The binder covered a surface of its target, a helix-turn-helix protein from Chromobacteriaceae, made up of the end of a helix, neighbouring strands and an extended proline-rich loop.

Target sequence: MEQQARKAPSPTGQVGEVLNLLRQHAKSGKPLYSLTLTGNYSIPEAASRIHELRGMGFNIISVIHSAVYFRGKERRRVAQYVLGTPEWPRPGYGKVEEAA

The starting design was a three-helix minibinder of 65 residues: NLSPADREMLAAARRDLRLLAGAVRETGQVEALREYLDNVREAVSERQFRGIYQVYLEVAAEFAQ

Structure prediction before any mutation:
Amino acid sequence: MEQQARKAPSPTGQVGEVLNLLRQHAKSGKPLYSLTLTGNYSIPEAASRIHELRGMGFNIISVIHSAVYFRGKERRRVAQYVLGTPEWPRPGYGKVEEAA
Amino acid sequence: NLSPADREMLAAARRDLRLLAGAVRETGQVEALREYLDNVREAVSERQFRGIYQVYLEVAAEFAQ
Repeated sequence: MEQQARKAPSPTGQVGEVLNLLRQHAKSGKPLYSLTLTGNYSIPEAASRIHELRGMGFNIISVIHSAVYFRGKERRRVAQYVLGTPEWPRPGYGKVEEAA
Repeated sequence: NLSPADREMLAAARRDLRLLAGAVRETGQVEALREYLDNVREAVSERQFRGIYQVYLEVAAEFAQ
């Protein structure tokens, strides 16, 4: 009688921390920049963590800013990450291979 | 006749769309909003999509000021 619903992965470590920050920023409405991850949360290689989350099926949209103001300085070519709807799985993730 | 799940979905979509509209205003990358809406369209019913699209229109008007 127990039903099993598909569940999003619950990654740990820095990958899990990035996922939690994506969710927090979605709720707060504050942009999550790559610089936020490196500068405020000491997560180097922010793009790699995002890539890992995408590989797990998370729906993450990237926007590249030519310049942003961060901690009193203008920073250039900065990614912003937004968790989309649905956050997991993104449309098409795990799709059955089509027969030829 | 919004279910509790639909109300939560629209609230979450409003927050997401505010983030994306702000990003688009600053960058011109309108494709981010299109990508978001395309993903939603594929994932939800037509009725749910129309609701989210209305939220998008409201947010877009807000950011056009």

All structures and binding outcomes were computed, not measured. The binder's first helix lay across target Lys27 to Pro31 and the strand residues Ile61, Val63, His65 and Val82, while its second ran from Ile61 along the loop spanning Gly84 to Pro91. Each trial altered the best design so far, termed the incumbent.

The first trial introduced p.Ala23Val in the first helix, where alanine packed against target Val63. Owing to this change, the predicted complex weakened, and the incumbent stayed. The variant could not be placed confidently on the target. A branched side chain may have been too bulky for this close approach to the strand.

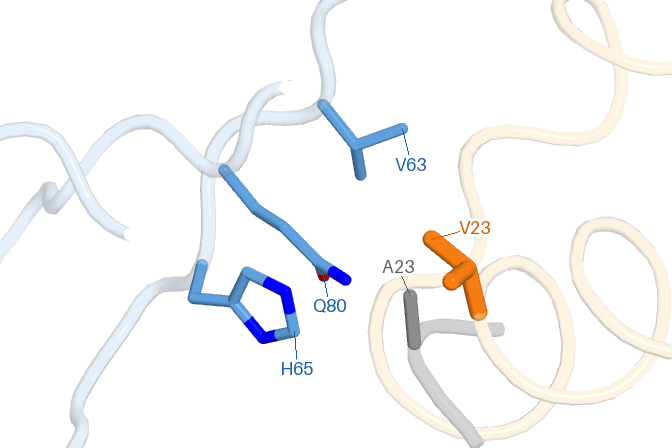
Binder p.Ala23Val is shown with target Val63, His65 and Gln80, with the old side chain in gray, the new in orange and target residues in blue. Throughout, dashed lines are the polar contacts of just the one model drawn; a bond that most other predictions lack is treated as absent in the text.

The second trial combined p.Ala12Glu and p.Glu42Arg. Ala12, in the first helix, had no stable target contact; Glu42, in the second, rested on target Pro91. The verdict on predicted binding was an improvement, and both changes were carried forward. Glu12 only grazed target Ala26, and Arg42 still lay on Pro91. The contacts did not explain the gain, and neither change could be credited alone.

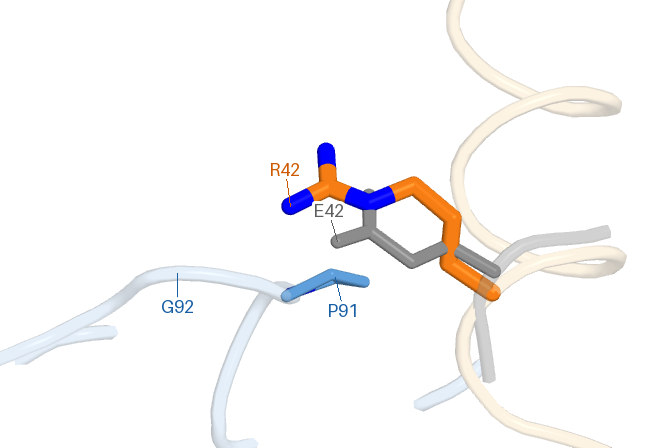
Binder p.Glu42Arg is shown with target Pro91 and Gly92.

Binding was next examined for p.Ala43Ser, at a second-helix position touching target Pro86. The result was a predicted gain over the incumbent, and serine was retained. It kept the Pro86 contact, while binder Leu19 lost its contact with target Pro31. A small polar side chain may have suited the edge of the loop, although no new hydrogen bond accounted for the gain.

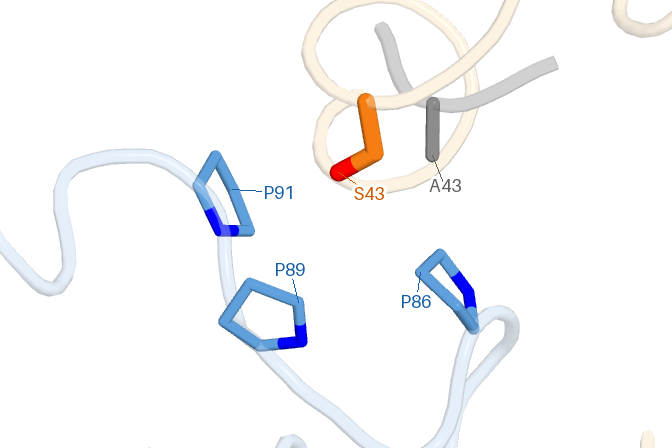
Binder p.Ala43Ser is shown with target Pro86, Pro89 and Pro91.

The fourth trial made p.Ala64Leu near the end of the third helix, where alanine had no persistent target contact. With this change the modelled complex weakened greatly, and it was discarded. Leucine likewise stayed clear of the target, and binder Leu19 regained target Pro31. Neither observation explained the loss, which may have arisen within the binder's own fold.

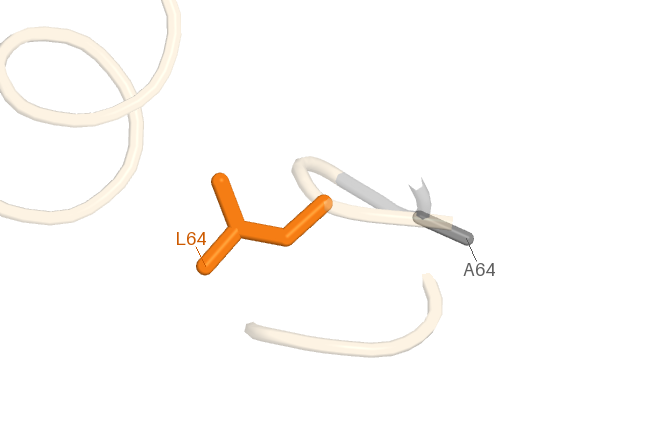
Binder p.Ala64Leu is shown, with no target residue near enough to draw.

Gly51, also in the third helix and without steady target contact, was changed in p.Gly51Phe. Predicted binding worsened, so glycine remained. The phenylalanine gained no lasting contact either. Its ring might have crowded the binder's helices, but the interface offered no explanation.

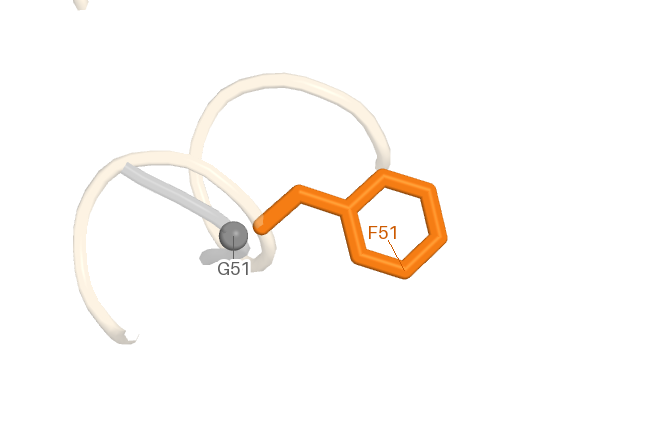
Binder p.Gly51Phe is shown, with no target residue within drawing range.

The sixth trial examined p.Ala21Phe, at a first-helix position that did not engage the target. The computed result was a gain, and the variant became the incumbent. Phe21 made no stable target contact itself, but binder Asp16 now packed against target Leu83. The benefit was presumably indirect, perhaps a small adjustment in how the helix sat.

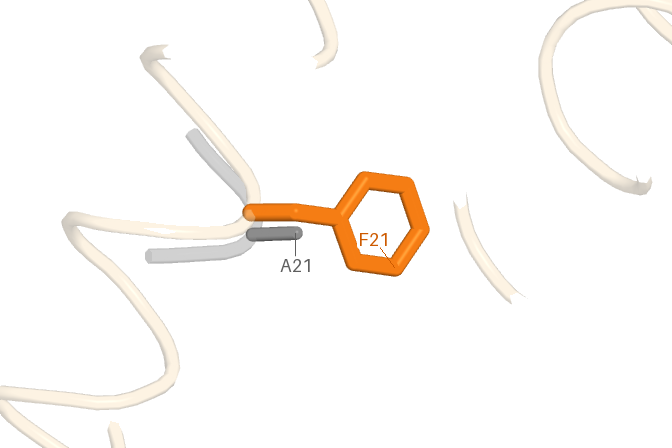
Binder p.Ala21Phe is shown without target residues, none being close enough.

In p.Arg15Lys, the residue replaced was a first-helix arginine lying against target Ala26 and Lys27. The predicted complex held about as well as before, and the incumbent kept its arginine. Lysine touched Ala26 but no longer Lys27. This suggested that either long, basic side chain could serve, and that the Lys27 contact contributed little.

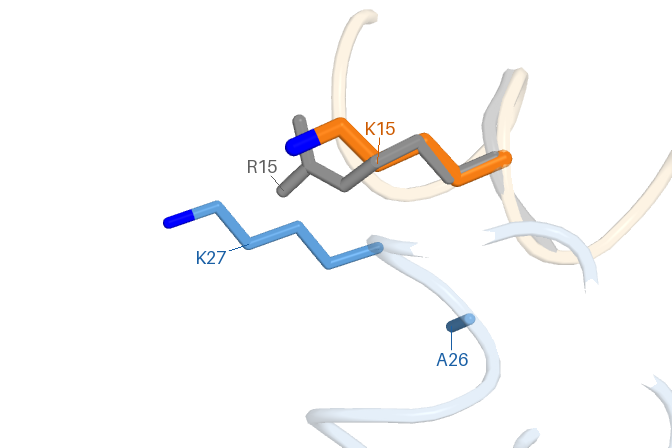
Binder p.Arg15Lys is shown with target Ala26 and Lys27.

The eighth trial made p.Leu19Met in the first helix, where leucine contacted target Ala26, Gly29, Lys30 and Val82. The computed verdict was poorer binding, and leucine stayed. Methionine kept only Gly29 and Lys30. Binder Glu12 settled against target Ala26, and binder Arg15 exchanged its packing on Ala26 for hydrogen bonds to the backbone of Ala26 and Lys27. Meanwhile, binder Asp16 lost target Leu83 and binder Gln29 lost target Val63. Branched leucine probably bridged the target's helix end and strand better than flexible methionine, a loss the new hydrogen bonds did not offset.

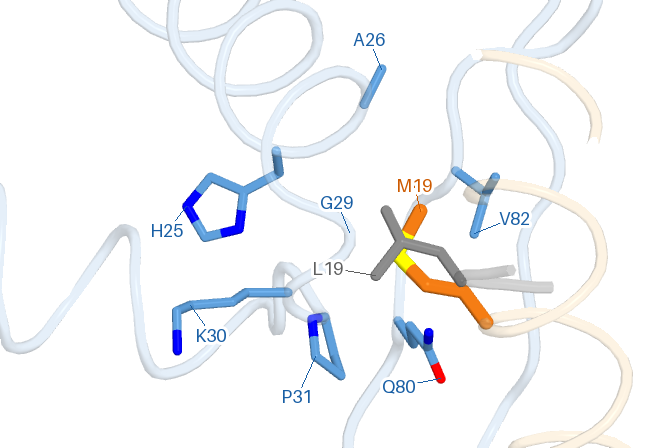
Binder p.Leu19Met is shown with target His25, Ala26, Gly29, Lys30, Pro31, Gln80 and Val82.

Binding was then examined for p.Gln29Glu, in the loop after the binder's first helix. Glutamine packed on target Val63 and hydrogen-bonded to the backbone of Ile64. The result was a large predicted loss, and the change was rejected. No reliable binding arrangement emerged. Glutamate has nearly the same shape but lacks the amide's hydrogen-bond donor and carries a negative charge, either of which could have been costly against the strand's backbone.

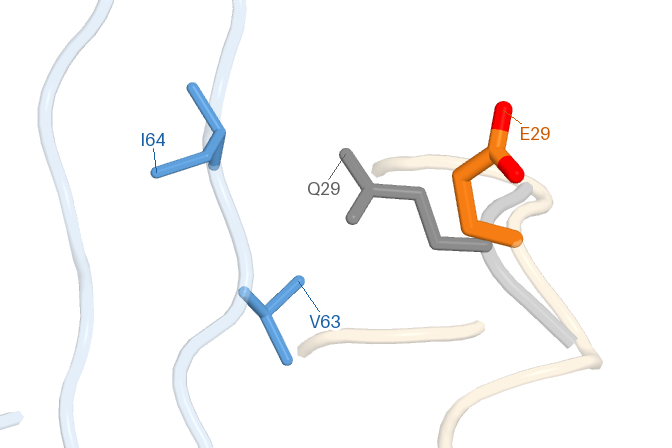
Binder p.Gln29Glu, superimposed on the earlier design's pose, is shown with target Val63 and Ile64.

The tenth trial introduced p.Tyr36Trp in the second helix. Tyrosine packed against target Ile61, Gly84 and Thr85 and hydrogen-bonded to Thr85. Owing to the change, the modelled complex weakened, and tyrosine was kept. Tryptophan retained Ile61 and Thr85 but lost both Gly84 and the hydrogen bond. Aromatic character alone seemed insufficient without tyrosine's shape and hydroxyl group.

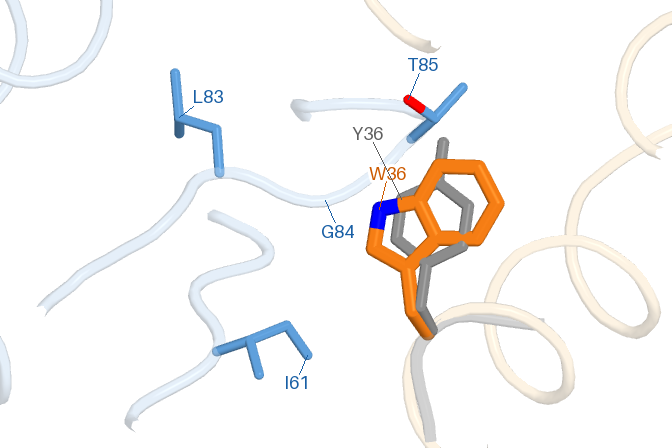
Binder p.Tyr36Trp is shown with target Ile61, Leu83, Gly84 and Thr85.

Position 42, where arginine rested on target Pro91, was revisited with p.Arg42Met. Predicted binding was essentially steady, and the incumbent was unchanged. Methionine lay on the same proline, suggesting that this contact did not depend on a positive charge.

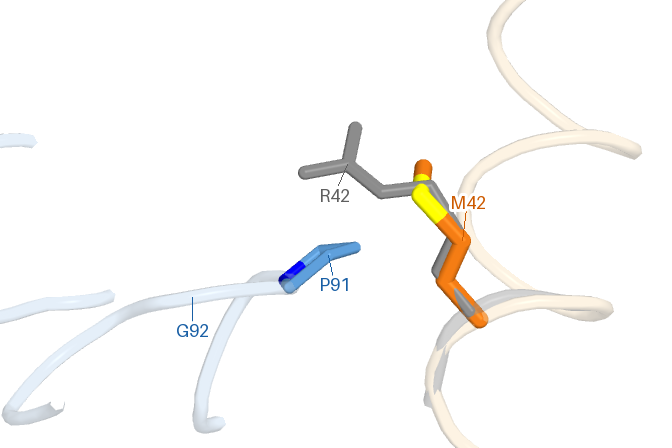
Binder p.Arg42Met is shown with target Pro91 and Gly92.

The twelfth trial examined p.Ser43Trp, replacing the serine that touched target Pro86. The computed result was a large loss relative to the incumbent, which stood. Tryptophan spread across target Pro86, Pro89, Arg90 and Pro91, while binder Met9 lost its contact with target Thr85. Despite its wider reach, the ring probably prevented the binder from seating closely against the loop.

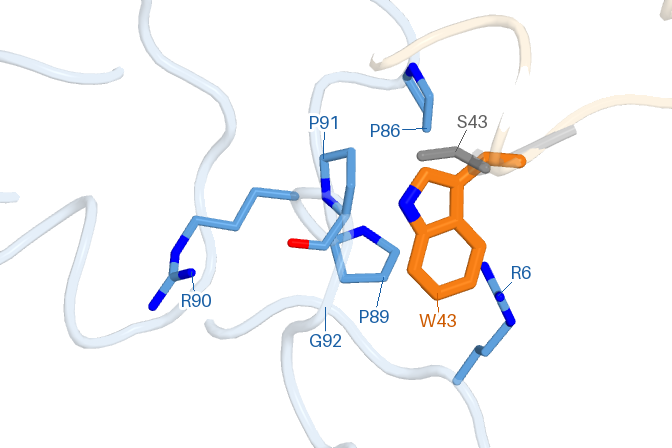
Binder p.Ser43Trp is shown with target Arg6, Pro86, Pro89, Arg90, Pro91 and Gly92.

The same serine beside target Pro86 was changed in p.Ser43Glu. The predicted complex weakened, and serine again remained. Glutamate packed on target Pro86, Arg90 and Pro91 and hydrogen-bonded to the backbone of Gly92. Both larger replacements had thus added contacts yet fared worse, which pointed to a preference for a small side chain.

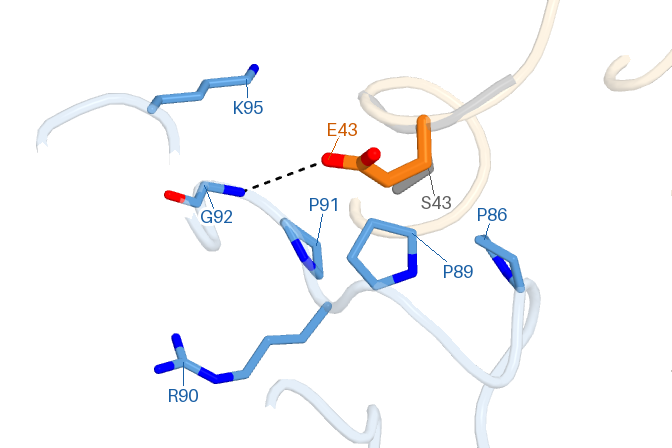
Binder p.Ser43Glu is shown with target Pro86, Pro89, Arg90, Pro91, Gly92 and Lys95.

The fourteenth trial made p.Asp16Asn in the first helix. This aspartate had hydrogen-bonded to target Thr85 in the starting design, but in the incumbent it only packed on Leu83. Modelled binding improved, and the change was adopted. Asparagine contacted both Val82 and Leu83, and binder Leu19 recovered target Pro31. A neutral amide was probably easier than a carboxylate to bury against this nonpolar stretch of strand.

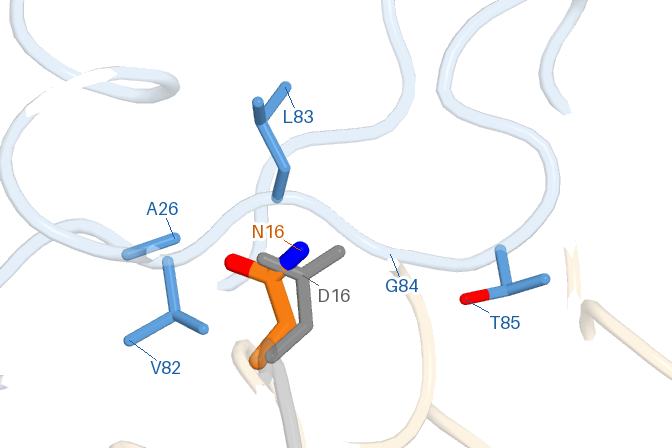
Binder p.Asp16Asn is shown with target Ala26, Val82, Leu83, Gly84 and Thr85.

Binding was next examined for p.Val40Gly together with p.Arg42Asn, at second-helix positions that packed on target Thr85 and Pro91, respectively. The predicted result was approximate parity, and neither change was carried forward. Gly40 merely brushed Thr85 and Pro86, while Asn42 kept Pro91. Binder Asn39 gained packing on target Asn59, binder Ser43 a hydrogen bond to the backbone of target Pro89, and binder Val44 a contact with target Pro86. These may have compensated for the missing valine, although the two changes could not be separated.

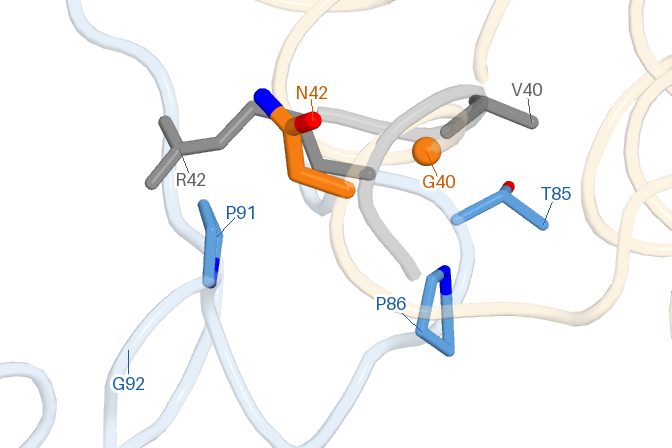
Binder p.Val40Gly and p.Arg42Asn are shown with target Thr85, Pro86, Pro91 and Gly92.

The sixteenth trial introduced p.Tyr36Arg, replacing the tyrosine that lay on target Ile61, Gly84 and Thr85 and hydrogen-bonded to the last. Owing to this change, the predicted complex weakened sharply, and the incumbent stood. Arginine kept only Ile61, and the binder shifted on the target, parting binder Met9, Asn16 and Leu19 from target Thr85, Val82 and Pro31, respectively. As with tryptophan, the Gly84 contact and the hydrogen bond disappeared, suggesting that tyrosine's specific fit helped anchor the interface.

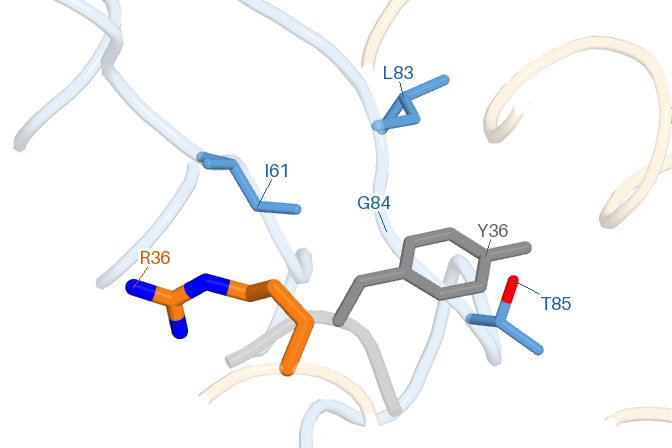
Binder p.Tyr36Arg is shown with target Ile61, Leu83, Gly84 and Thr85.

The best design overall was that of the fourteenth trial, carrying p.Ala12Glu, p.Asp16Asn, p.Ala21Phe, p.Glu42Arg and p.Ala43Ser. It was predicted to bind far better than the starting design, with a confidently modelled interface, even though binder Glu12 lay near the like-charged target Glu87.

Final sequence: NLSPADREMLAEARRNLRLLFGAVRETGQVEALREYLDNVRRSVSERQFRGIYQVYLEVAAEFAQ

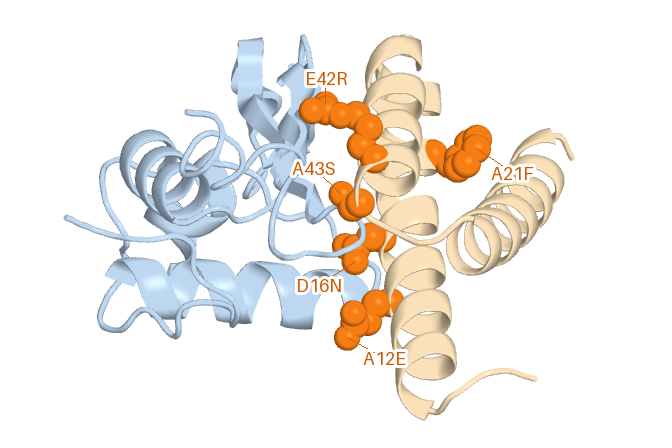
The whole final complex is shown with the target in pale blue, the binder in pale orange and side chains that differ from the start as orange spheres.

Taken together, the predictions favored a closely fitted, largely nonpolar interface with a few well-placed neutral polar groups. It appeared to rest on binder Leu19 between the target's helix end and Val82, a small Ala23 against target Val63, the amide of Gln29 at the backbone of target Ile64, and Tyr36 across target Ile61, Gly84 and Thr85. Neutral asparagine was preferred at binder position 16, beside target Val82 and Leu83, and small serine at position 43, beside target Pro86. Binder positions 15 and 42 were more tolerant, and phenylalanine at 21 helped without engaging the target. The predictions disfavored added bulk at binder positions 23 and 43, negative charge at 16 and 29, the replacements tried for Leu19 and Tyr36, and larger hydrophobic residues at 51 and 64 in the third helix. Additional contacts did not by themselves improve predicted binding.